# Minibinder variants against a Loigolactobacillus DUF2187 protein

The target was a DUF2187 domain-containing protein from Loigolactobacillus, possibly just one domain of it.

Target sequence: MDNILTIKLTNGQTITLNEVSTVAVTTNDAVIETTSHDFLNIGRAVKYDITYEGSQHKVFAAEDIASADVVEK

Starting binder: SSRGLFRIRNGKDGGIYKIIFDRRDEALARRAIERVLGISPSNFRASGDDLVFYMSERAFRRYAARNPSVRDFEDAVLLIIWEMARAAQ

Folding the sequences together gives this model.
Amino acid sequence: MDNILTIKLTNGQTITLNEVSTVAVTTNDAVIETTSHDFLNIGRAVKYDITYEGSQHKVFAAEDIASADVVEK
Amino acid sequence: SSRGLFRIRNGKDGGIYKIIFDRRDEALARRAIERVLGISPSNFRASGDDLVFYMSERAFRRYAARNPSVRDFEDAVLLIIWEMARAAQ
Repeated sequence: MDNILTIKLTNGQTITLNEVSTVAVTTNDAVIETTSHDFLNIGRAVKYDITYEGSQHKVFAAEDIASADVVEK
Repeated sequence: SSRGLFRIRNGKDGGIYKIIFDRRDEALARRAIERVLGISPSNFRASGDDLVFYMSERAFRRYAARNPSVRDFEDAVLLIIWEMARAAQ
């Protein structure tokens, strides 16, 4: 499954990440590593660490993300 | 806090949801699963440093039907983590 994640940042920028495999969601109580494309539904996140294209990582502060959309290909 | 953050992994494979806890949190995890989901301890499997909880998608849908504020499995995971944090205080 080839997941493409499009992230719209609060500053208006759009970032596209290909071949997304996991997202590590940091909250005040836990780091939750998930394969769910609904990772924004995990409330109270402070940080997302997205693994894409095998072993590459992109890290976002939760406050910097305005929206995200996942398309399976 | 001196405990630090819980480390949790979750996923779904072939209609089975799973949550992977650090084995060191076993007592908290088992208790939280029972309190939140009402599920027997027999749904756990220890594997090295991990404690793995399994729940079929069908079982989750029955739980969610009785708990309408829980819309997806990720909502349930968050409730379990909150219960672990509460019990750990």

The site comprised a target strand, A30 to T34, and flanking residues including T27, D29, D38 and N41 to R44. The binder's first strand paired with the target strand through backbone hydrogen bonds, while its third helix lay alongside. All structures and effects described here were computed, not measured by experiment. Each variant was made from the best design so far, called the baseline.

## The paired strand and neighbouring helix

The first variant was G11R/L78M. Binder G11 had only grazed target T35, and L78 had rested against target G43. Predicted binding was far better than that of the starting design. R11 formed a salt bridge with target E33 and a hydrogen bond to its backbone, M78 packed against target T27 and I42, and binder K12 gained a salt bridge to target D38. Charge pairing and packing may both have helped, and both changes were carried forward.

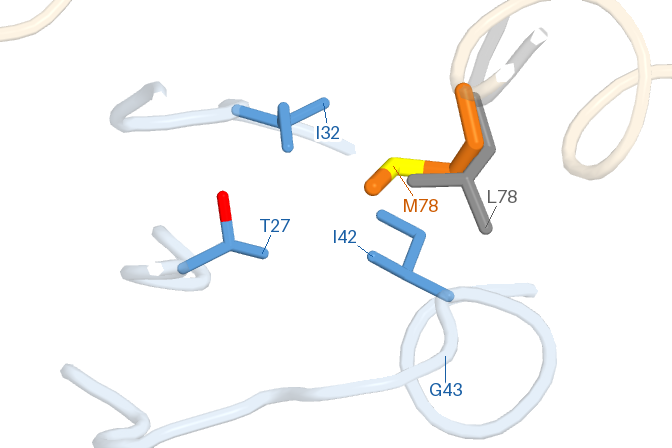
L78M beside target T27, I32, I42 and G43, with the old side chain gray, the new one orange and target residues blue. Only one of the repeated predictions is pictured each time, with dashes for its possible hydrogen bonds; some don't hold up in repeat predictions, and the text doesn't count them.

N10H/R11I altered two strand residues that had hydrogen-bonded to target T34 and E33, respectively. The modelled complex seemed more loosely bound, and the baseline stood. H10 kept the asparagine's bonds and added packing, but I11 made no lasting contact, so the lost E33 interactions were the likelier cause.

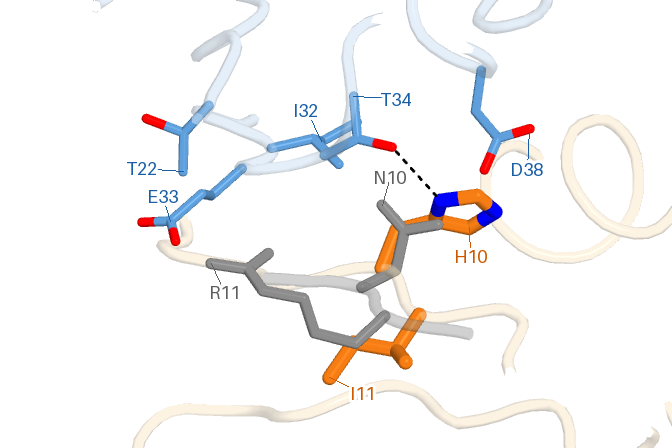
N10H/R11I with target T22, I32, E33, T34 and D38.

F6V shrank a strand residue that had touched target A30 and paired with the backbone of D29 and V31. The variant was predicted to bind far less strongly than the baseline. No reliable pose emerged. Since valine generally suits strands, the missing aromatic bulk may have mattered.

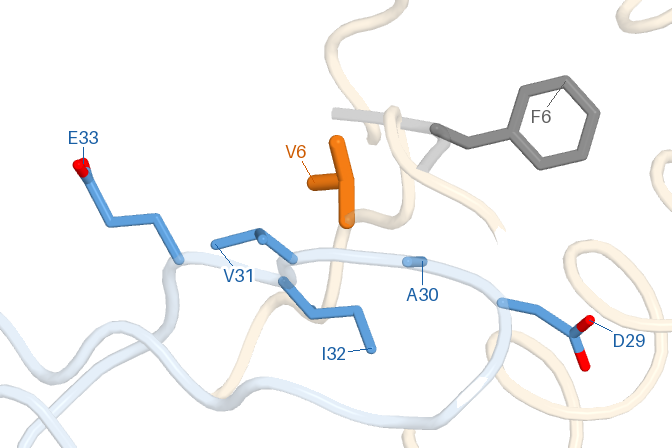
F6V laid onto the baseline pose, beside target D29 to E33.

## The loops and the helix face

L5M/D72A changed two binder loops, where L5 had contacted target D29, A30 and V31, and D72 had touched target N41. Computed affinity stayed roughly level, and neither change was kept. M5 traded V31 for target T26, while A72 still reached N41, suggesting that this contact needed no carboxylate.

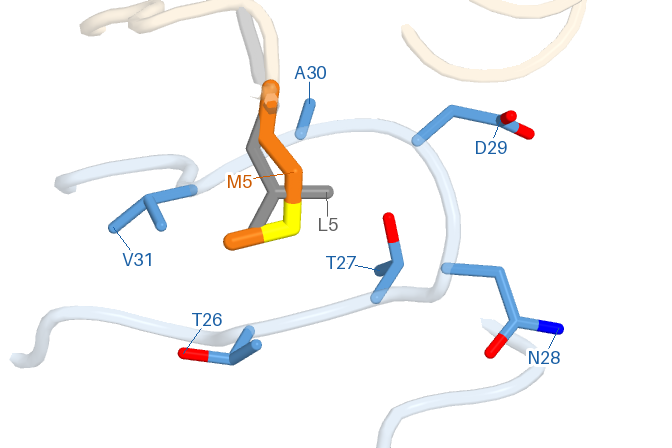
L5M beside target T26 to V31.

A85S added a hydroxyl to a helix residue lying against target D29. Predicted binding was on par with the baseline, which was retained. Serine gained a hydrogen bond to D29, perhaps worth little more than the bonds to water it replaced.

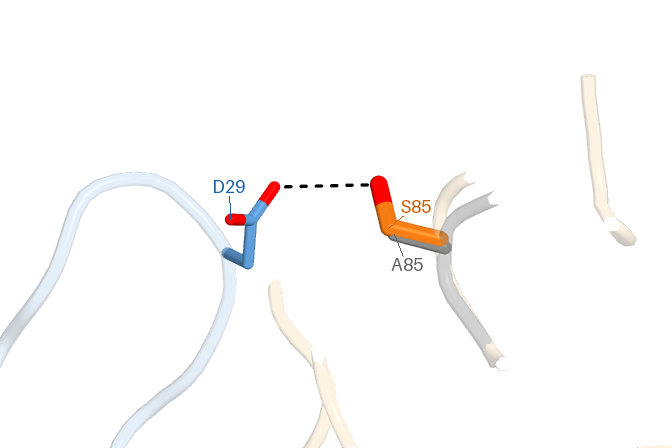
A85S beside target D29.

In I8K/D75L, binder I8 had packed against target I32 and paired with the backbone of V31 and E33, while D75 had brushed target N41. The modelled complex seemed far more loosely bound. It had no dependable pose. Placing a charge against nonpolar I32 was a plausible cause, though D75L could have contributed.

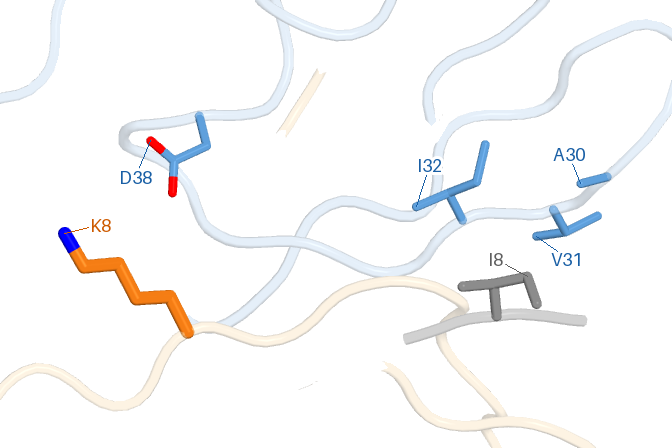
I8K laid onto the baseline pose, with target A30, V31, I32 and D38.

L5V/A85K changed two binder residues that both touched target D29, with L5 also reaching A30 and V31. This variant was predicted to bind less strongly than the baseline. K85 made a salt bridge to D29, but binder F6, I8 and M78 lost their packing against target A30, I32 and T27, respectively. The new charge pair apparently failed to offset that loss.

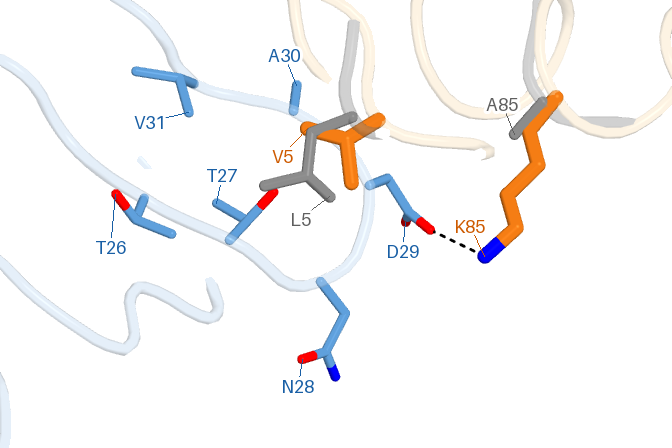
L5V/A85K beside target T26 to V31.

W82D replaced a helix tryptophan that, in the baseline, only skimmed target D29. Computed affinity rose, and this variant became the baseline. D82 formed a salt bridge with target R44, which presumably outweighed its closeness to the like-charged D29.

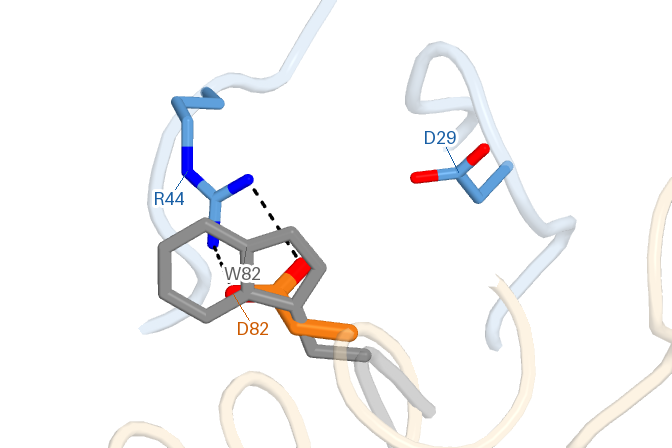
W82D with target D29 and R44.

## The strand's ends and the surface around target I42

L5I/R11Y changed the binder's loop contact with target D29 to V31 and its salt-bridge partner for target E33. Predicted binding was worse than that of the new baseline. Y11 merely grazed target T35, I5 did not reach V31, and binder K12 lost its bridge to target D38. Weaker charge pairing was a likely reason, although the changes were not separated.

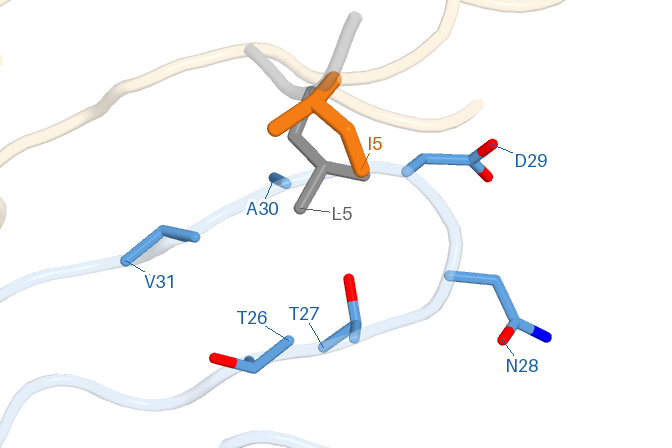
L5I beside target T26 to V31.

M78H replaced the methionine lying against target T27 and I42. The modelled complex seemed far more loosely bound. Histidine instead hydrogen-bonded to the backbone of target I42 and G43 and leaned on R44, while binder N10 and K12 lost their bonds to target T34 and D38. The position appeared to suit a flexible nonpolar chain better than a polar ring.

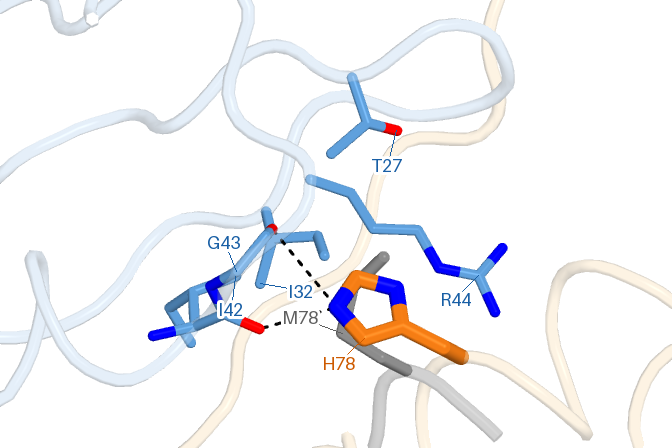
M78H with target T27, I32, I42, G43 and R44.

F6P/D75E altered the strand residue paired with target D29 and V31, and a helix residue in faint contact with target N41. The variant was predicted to bind far less strongly. P6 lost the backbone bond to D29, E75 found no stable partner, and binder I8 came away from target I32. Proline lacks an amide hydrogen, so it probably frayed the strand pairing.

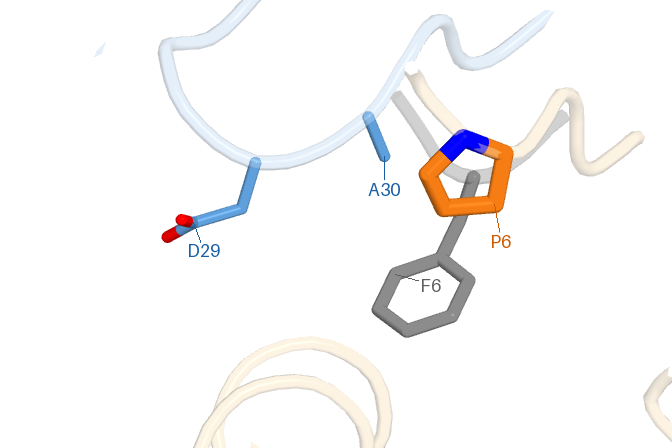
F6P beside target D29 and A30.

In L5K/E74Y, binder L5 had touched target D29 to V31, while E74 had lain against target D38, N41 and I42, hydrogen-bonding to N41. Computed affinity sank below the baseline. K5 bonded to the backbone of target T27 and N28, and Y74 to D38, but binder K12 lost its D38 salt bridge and M78 its I42 contact. Those losses may have outweighed the new bonds.

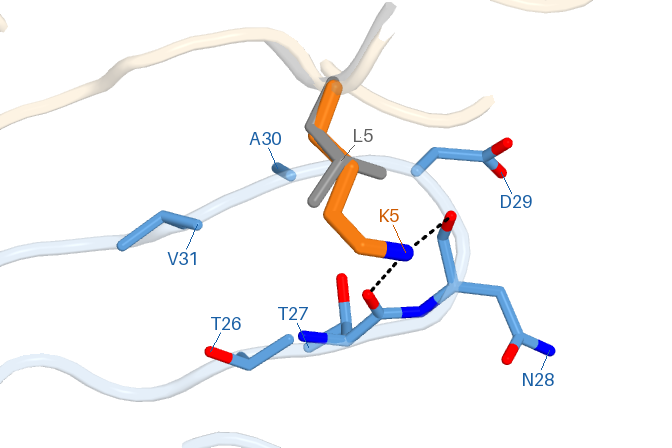
L5K beside target T26 to V31.

## Side chains along the strand and helix

R7M changed a strand residue that scarcely reached target V31. Predicted binding was on par with the baseline, so arginine stayed. Methionine settled against V31, but the contact apparently added little.

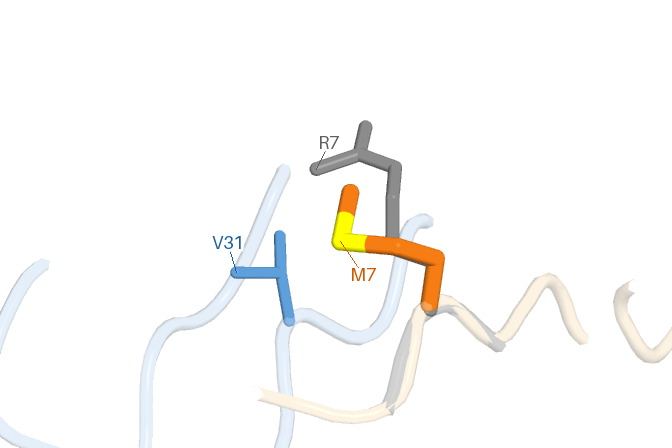
R7M beside target V31.

A76L enlarged a helix residue with no persistent target contact. The modelled complex seemed about as tightly bound, and the change was not kept. Leucine did not engage the target either, which probably explained the result.

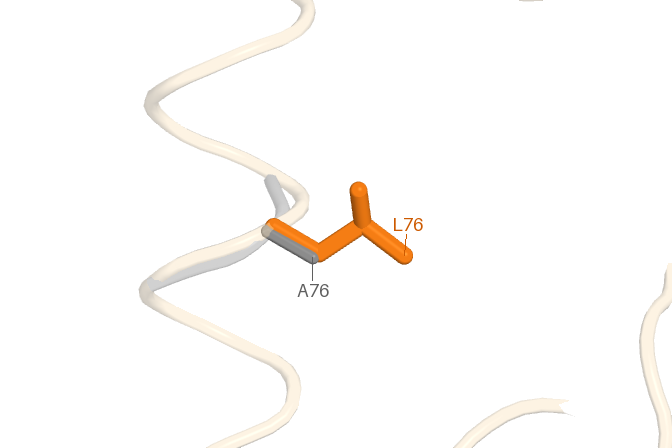
A76L, with no target residue near enough to be drawn.

R11E reversed the charge of the binder residue paired with target E33. The variant was predicted to bind far less strongly than the baseline. It gave no trustworthy pose, but repulsion from E33 would fit the milder setbacks of the variants carrying uncharged isoleucine or tyrosine here.

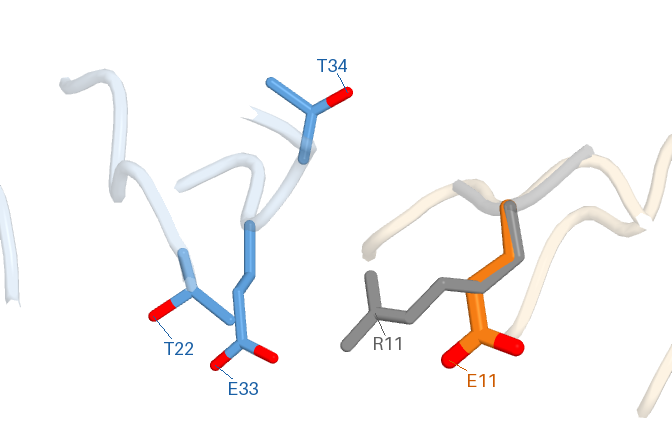
R11E laid onto the baseline pose, with target T22, E33 and T34.

E74R reversed a helix charge that had sat near target D38, on a side chain touching I42 and hydrogen-bonding to N41. Computed affinity sank far below the baseline. R74 kept I42 and bonded to target T34 but left D38 and N41, while binder N10 lost its T34 bond and K12 its D38 bridge. Relieving the like-charge pair seemingly came at the cost of the surrounding polar network.

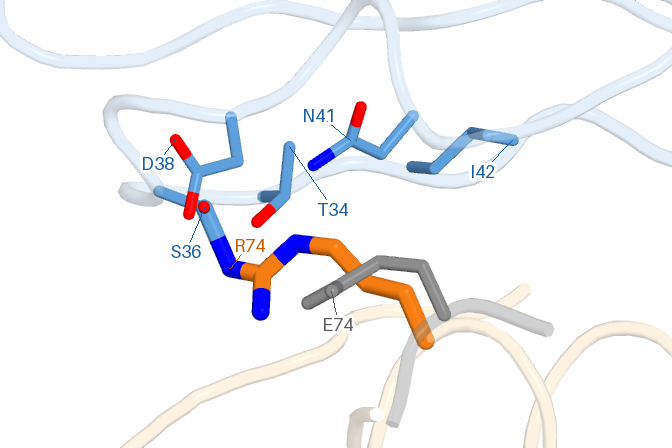
E74R with target T34, S36, D38, N41 and I42.

## The whole interface

The best design overall was G11R/L78M/W82D, predicted to bind far better than the start, with a confidently modelled interface.

Final binder: SSRGLFRIRNRKDGGIYKIIFDRRDEALARRAIERVLGISPSNFRASGDDLVFYMSERAFRRYAARNPSVRDFEDAVMLIIDEMARAAQ

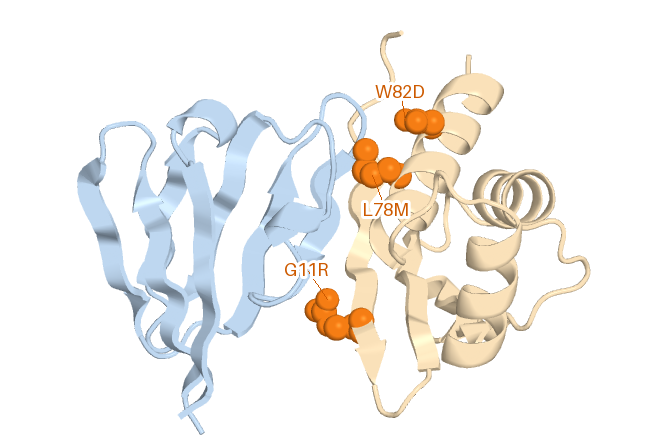
The final complex, with the target pale blue, the binder pale orange and the G11R/L78M/W82D side chains as orange spheres.

The predictions favored a binder strand paired with target D29 to E33, with phenylalanine at binder position 6 and probably a nonpolar residue at 8. Beside it, they favored a flexible hydrophobic chain at 78 and glutamate at 74. Binder R11, K12 and D82 supplied charges complementary to target E33, D38 and R44, although K12 was never varied.

Binder positions 5, 7, 72, 76 and 85 each tolerated a substitution without predicted gain. The predictions disfavored valine at 6, glutamate at 11, arginine at 74 and histidine at 78, as well as paired changes that included proline at 6 or lysine at 8. They generally favored preserving the strand pairing, packing and salt bridges over adding a polar contact at their expense.